Side-chain substitutions in a minibinder against a hemerythrin-like protein

The target was a hemerythrin-like domain-containing protein from Flavobacteriales: MKRNENLIPLSRDHHFGLLCSWKIRQGIKKDISYDRIKNYINHYWEENLSRHFEIEDIVLPETENNSLQVQMEKEHIEIKKLLKSINNSNDKKLLGDFADALRNHIRFEERMYFPHLEEYLTDEKMNEIGHQLNQIHQKEEDSYDDEFWK

The starting design was a 91-residue minibinder: QDYVQELVDILESDDSEEEKAEKIVDFLENYMEENGLGNDDIEEVVQLLFDVDQARGAGNFDKQAEALLDYLSGVIDAMEFGQRLIEIANQ

The predicted pose of the binder on its target:
Amino acid sequence: MKRNENLIPLSRDHHFGLLCSWKIRQGIKKDISYDRIKNYINHYWEENLSRHFEIEDIVLPETENNSLQVQMEKEHIEIKKLLKSINNSNDKKLLGDFADALRNHIRFEERMYFPHLEEYLTDEKMNEIGHQLNQIHQKEEDSYDDEFWK
Amino acid sequence: QDYVQELVDILESDDSEEEKAEKIVDFLENYMEENGLGNDDIEEVVQLLFDVDQARGAGNFDKQAEALLDYLSGVIDAMEFGQRLIEIANQ
Repeated sequence: MKRNENLIPLSRDHHFGLLCSWKIRQGIKKDISYDRIKNYINHYWEENLSRHFEIEDIVLPETENNSLQVQMEKEHIEIKKLLKSINNSNDKKLLGDFADALRNHIRFEERMYFPHLEEYLTDEKMNEIGHQLNQIHQKEEDSYDDEFWK
Repeated sequence: QDYVQELVDILESDDSEEEKAEKIVDFLENYMEENGLGNDDIEEVVQLLFDVDQARGAGNFDKQAEALLDYLSGVIDAMEFGQRLIEIANQ
């Protein structure tokens, strides 16, 4: 399926988030220390994911049936809770849980929420979203010094 | 299972760059179809690119992954993706 061009900036963020999930799983597979993987997760949150969540809250409009938007918001909260738990623990299971939660959230948005928006919203409203993103969105970069996944 | 070697063979062949780019696109589409992968199932494709990079000893994984993610998210089309992989492979 081809993504509406007005949503491509957010969909690109999603794909870099999927790469983040893969890197976490590589770290777990390679038995990389908890703290090294945790530091990467915090870096990605601080530099990319937190802003991505804020932009979605501002730019994506409410719909008459907002159950998908409520699910998005709930999953944002659950990811933040996992991050808090990761910062207060040394249980490697939490790192995998975060990778899974991030991937599943992105798949929900790509497979259910964004297609709903593309079908429900008029072309005019989609173009307004694209215009807003052009003004406030910053392209995600995948730059981190401790390349433990390699 | 021979996917890694198949992509290595395309990249190292003596085909023209245009022919290589087309074969890479066809390869990726076939790989994703055979494995039931959508544009947001990137982990297997990322792993494939990583394994190809390791097999070639190229050290180009970061650039290849970025090109893949740009393609699957819709930033670039399939031919541009194939061309980028060839350019990266020639570095």

The site centered on the target's helical residues His15, Phe16, Leu18, Leu19 and Trp22, bordered by charged residues including Arg12, Arg103, Arg107 and Arg111. The binder met it with helices 3 and 4 and their neighboring loops. All structures and binding changes described here were computed, not observed in experiments. Each design was made from, and compared with, the best so far, called the parent.

For F50A with L69Y, predicted binding was far lower. In the parent, binder Phe50 lay against the target's Trp22 and Lys150, and Leu69 against its His15, Phe16 and Leu19. The variant could not be placed reliably. Alanine may have left a gap, or tyrosine may have crowded a surface suited to leucine.

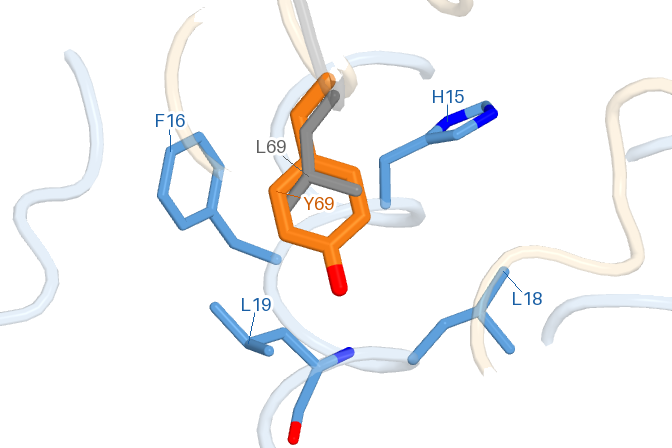
L69Y is overlaid on the parent's pose, with the old side chain gray, the new one orange, and target His15, Phe16, Leu18 and Leu19 blue. Here and below, any dashes link polar atoms that lie close in one sampled model; the text follows the consensus of the predictions, so the two can differ.

The D40Y and V75D variant, modeled with the target, seemed a far weaker binder. Tyr40, in a binder loop, reached target His15 and Leu18 and hydrogen-bonded to Glu110, but gave up aspartate's salt bridge to Arg111. In another loop, Asp75 paired with target Arg12, while binder Glu66 and Asp70 lost their bridges to it. The new contacts apparently did not make up for the old.

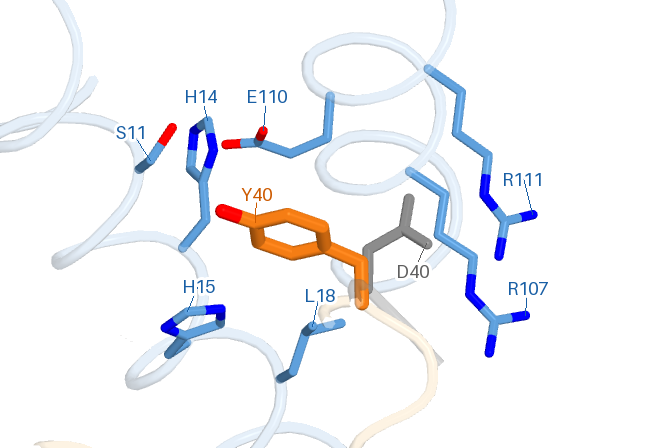
D40Y is shown with target His15, Leu18, Glu110 and Arg111.

Modeled next were D41Y and D62E, which appeared to impair binding severely. The parent's loop residue Asp41 bridged target Arg107 and Arg111, and its Asp62, on helix 4, bridged Lys150. No dependable complex emerged. Glutamate kept its position's charge whereas tyrosine did not, making D41Y the likelier cause, though neither was tested alone.

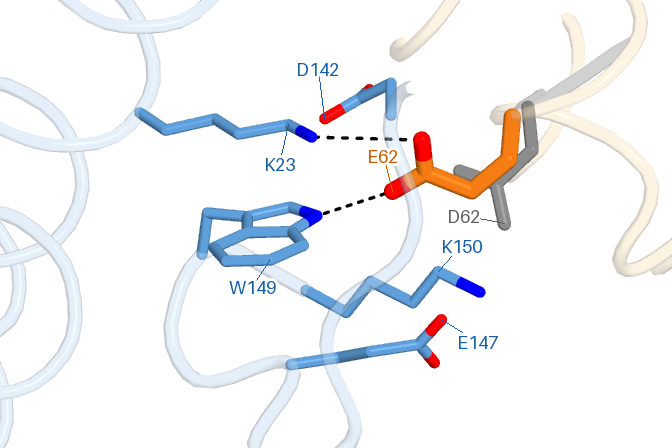
D62E is shown with target Asp142, Glu147 and Lys150.

For L69F with D70L, both on helix 4, computed binding was lower. Phe69 touched the same target residues as leucine had, but Leu70 only grazed target Arg12, with which aspartate had formed a salt bridge. Binder Glu66 lost its bridge too, so poorer charge pairing around that arginine was a plausible cost.

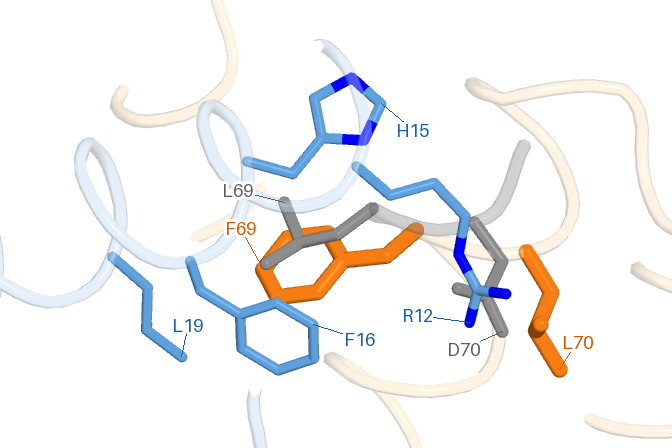
L69F and D70L are shown with target Arg12, His15, Phe16 and Leu19.

The F61Q and D62Q variant was predicted to be a far weaker binder. On the parent's helix 4, Phe61 rested against target Trp22 and Asp62 paired with target Lys150. The variant's placement was uncertain, but glutamine offers neither an aromatic ring nor a charge, so both interactions may have suffered.

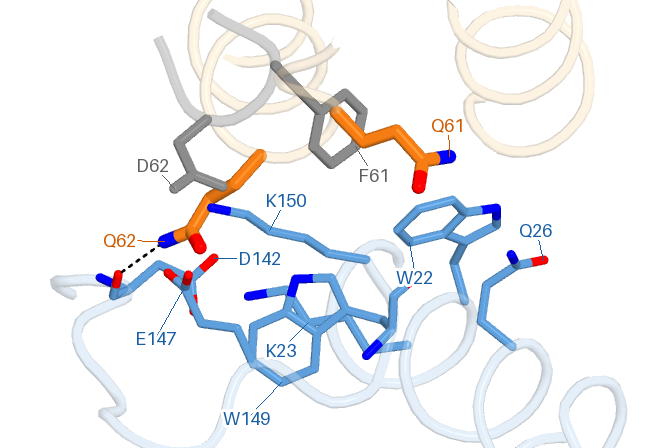
F61Q and D62Q are shown with target Trp22, Glu147 and Lys150.

The next model carried the loop substitutions D41N and V75Q, which appeared to weaken binding greatly. It gave no trustworthy arrangement to inspect. Asparagine is close to aspartate in size but cannot form its salt bridges to target Arg107 and Arg111, again suggesting a need for charge. Glutamine may also have disturbed valine's packing on target Arg12.

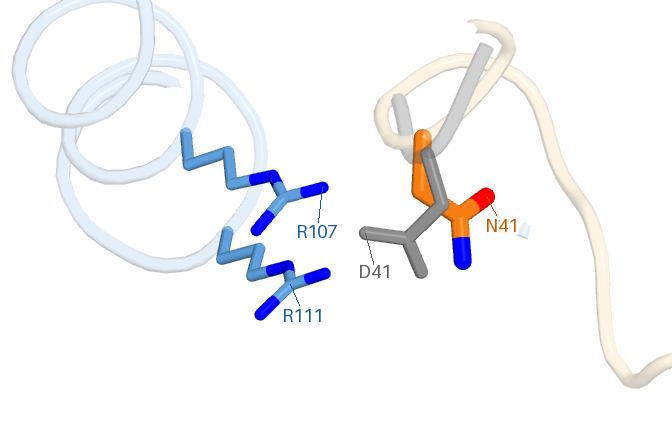
D41N is shown with target Arg107 and Arg111.

For Q47S with L72F, predicted binding was far higher. On helix 3, Ser47 kept glutamine's hydrogen bond to target Trp22. On helix 4, Leu72 had scarcely reached target His15, whereas Phe72 packed against it and hydrogen-bonded to it through the binder's backbone. Serine has less flexibility to lose on binding, and the ring added contact, so either could have helped. This design became the parent.

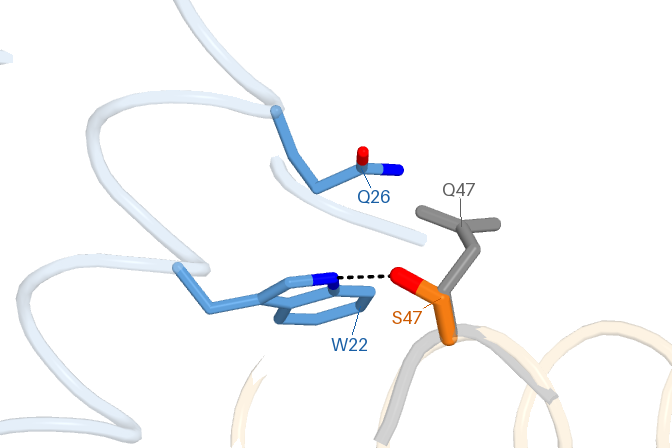
Q47S is shown with target Trp22 and Gln26.

The D40S and S73T variant seemed a weaker binder in the modeled complex. Ser40 made hydrogen bonds to target Arg111 and, through its own backbone, Arg107, but the salt bridge to Arg111 was gone. Thr73, on helix 4, retained serine's contacts with target Arg12 and His15 but not Ser11. Neutral hydrogen bonds may have been a poor exchange for a charge pair.

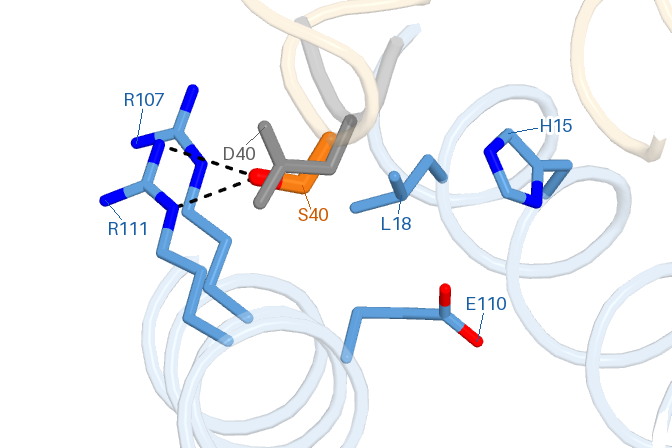
D40S is shown with target Arg107, Glu110 and Arg111.

Modeled together, S73E and G74V appeared to impair binding sharply. The parent's Ser73 nestled against target Ser11, Arg12 and His15, while its loop residue Gly74 just brushed Ile8. With no clear binding mode for the variant, the cause remained open. Glutamate may have been too large, or valine may have resisted a loop shape that glycine allowed.

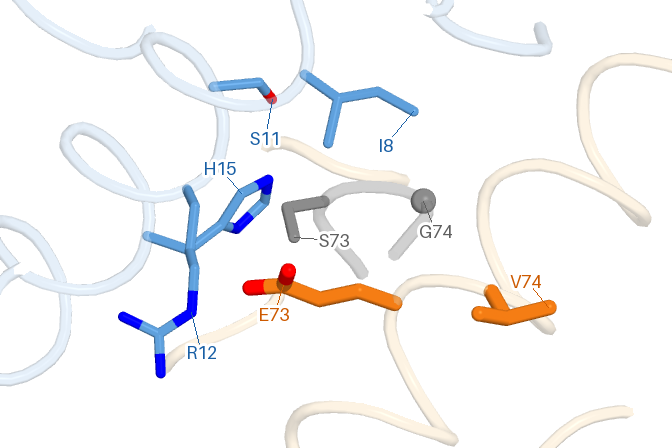
S73E and G74V are overlaid on the parent's pose beside target Ile8, Ser11, Arg12 and His15.

For E66M with F72L, computed binding was higher. On helix 4, Met66 exchanged glutamate's salt bridges to target Arg12 and Lys139 for packing against Phe16 and Asp142. The restored Leu72 lost most of the contact with target His15, while binder Glu43 gained a bridge to target Arg103. Flexible, nonpolar methionine suits an aromatic neighbor and may explain the gain, although the substitutions were not separated. This design became the parent, carrying Q47S and E66M forward.

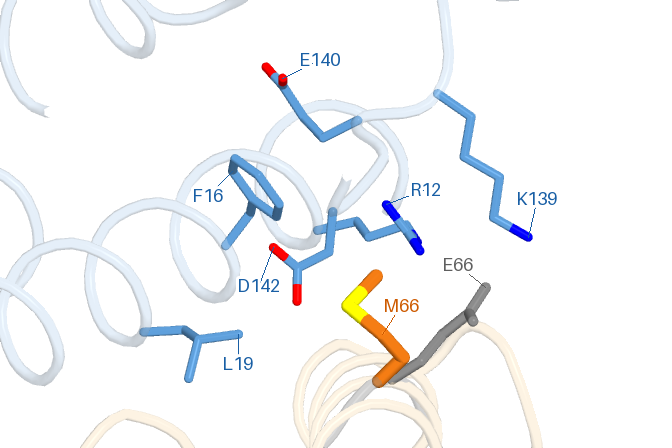
E66M is shown with target Arg12, Phe16, Lys139 and Asp142.

The D70Y and V75D variant was a far weaker binder in the prediction. Tyr70 made only glancing contact with target Arg12, losing aspartate's salt bridge, while Asp75 formed one where valine had simply packed. Moving the negative charge from helix to loop apparently did not preserve its value, even with new hydrogen bonds elsewhere.

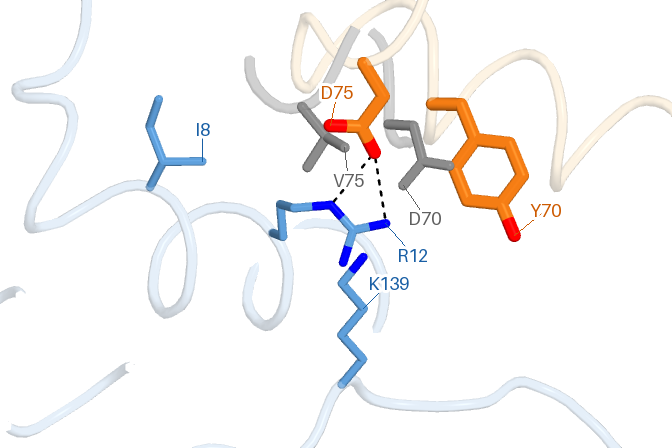
D70Y and V75D are shown with target Ile8, Arg12 and Lys139.

The following model combined D40W and F61I, which appeared to reduce binding greatly. Trp40 spread across target Ser11, His14, His15, Leu18 and Glu110 but had no bridge to Arg111. Ile61 touched target Lys150 instead of Trp22. Binder Asn39 also lost its backbone hydrogen bond to target His15, and Asp70 its bridge to Arg12. Broader packing seemingly could not replace these specific interactions.

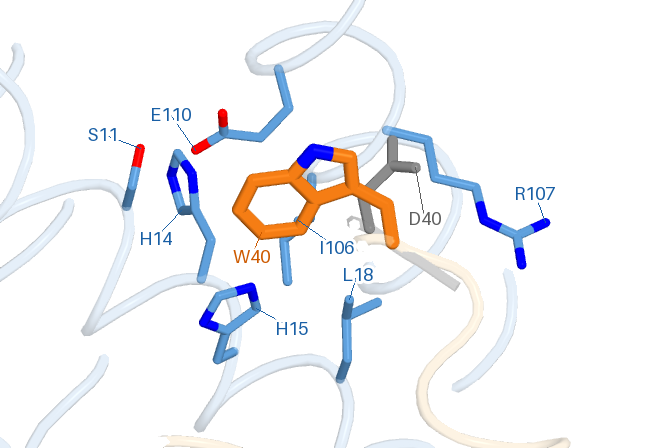
D40W is shown with target Ser11, His14, His15, Leu18 and Glu110.

For E43Q with V75M, predicted binding was lower. On helix 3, Gln43 still hydrogen-bonded to target Ser21, but made a hydrogen bond to Arg103 in place of glutamate's salt bridge. Met75 lay against target Arg12 as valine had. The missing charge may have mattered, as may the packing lost by binder Ala65 on target Leu19 and by Ser73 on His15.

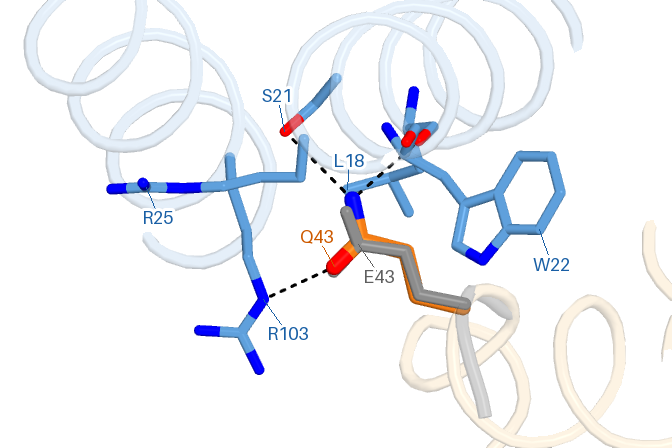
E43Q is shown with target Leu18, Ser21, Trp22 and Arg103.

The I42N and S47N variant, altered on helix 3, seemed a far weaker binder when modeled. Asn42 stayed against target His15 and Leu18 and added a hydrogen bond to the His15 backbone. Asn47 kept the bond to target Trp22, while binder Val75 lost contact with target Arg12. The contacts did not readily explain so large a drop, though burying a polar amide in place of isoleucine could have been costly.

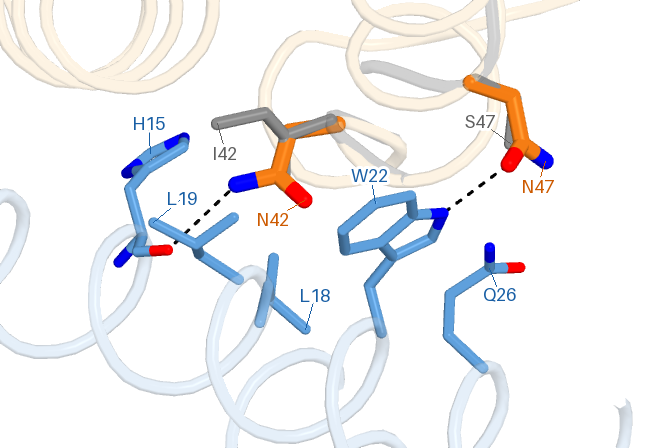
I42N and S47N are shown with target His15, Leu18 and Trp22.

Modeled as a pair, E43D and L69F appeared to impair binding severely. The shorter Asp43 bridged target Arg25 as well as Arg103, but lost glutamate's hydrogen bonds to Ser21 and the Trp22 backbone. Phe69 touched target Leu19 rather than Arg12, while binder Val46 and Ala65 lost contact with Leu19. Short reach at one position and excess bulk at the other may have upset the fit.

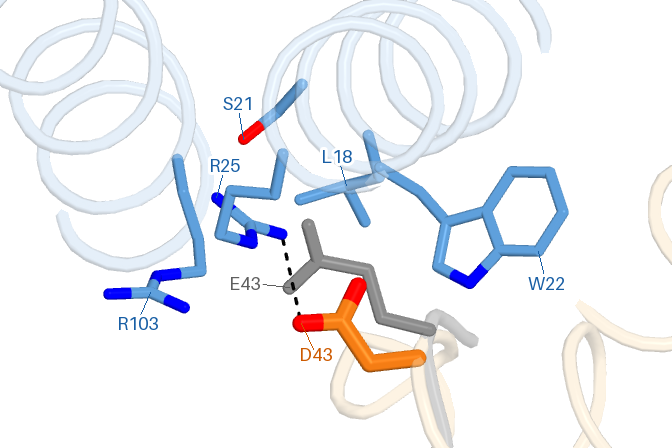
E43D is shown with target Ser21, Trp22, Arg25 and Arg103.

The best design overall differed from the start by Q47S and E66M and was predicted to bind far more strongly: QDYVQELVDILESDDSEEEKAEKIVDFLENYMEENGLGNDDIEEVVSLLFDVDQARGAGNFDKQAMALLDYLSGVIDAMEFGQRLIEIANQ

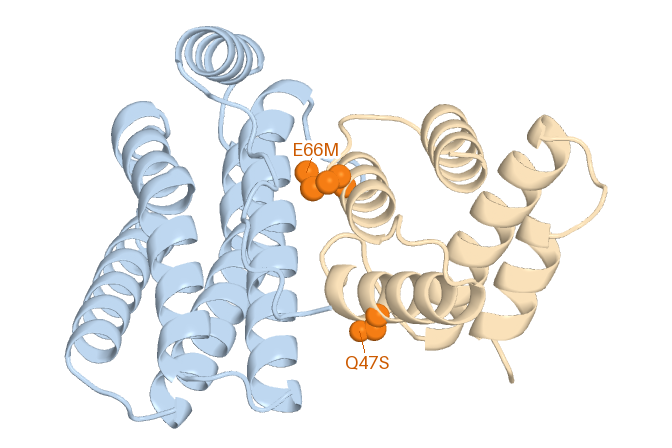
The final complex is shown with the target pale blue, the binder pale orange, and the Q47S and E66M side chains as orange spheres.

The predictions favored a binder with a nonpolar center and acidic edges, although paired substitutions left each position's role an inference. In the center, binder Ile42, Val46, Phe50, Phe61, Met66 and Leu69 covered the target from His15 to Trp22, with small, polar Ser47 and Ser73 alongside. At the edges, binder Asp40 and Asp41 met the target's Arg107 and Arg111 patch, Glu43 reached its Arg103, Asp62 its Lys150, and Asp70 its Arg12, against which Val75 also packed.

The predictions disfavored designs that neutralized those acids, shortened Glu43, or put polar residues at binder positions 42, 61 or 75. They also went against those that removed the Phe50 ring, placed aromatic rings at 40 or 69, or enlarged 73 and 74. What they favored was close nonpolar packing that left the key charge pairs in place.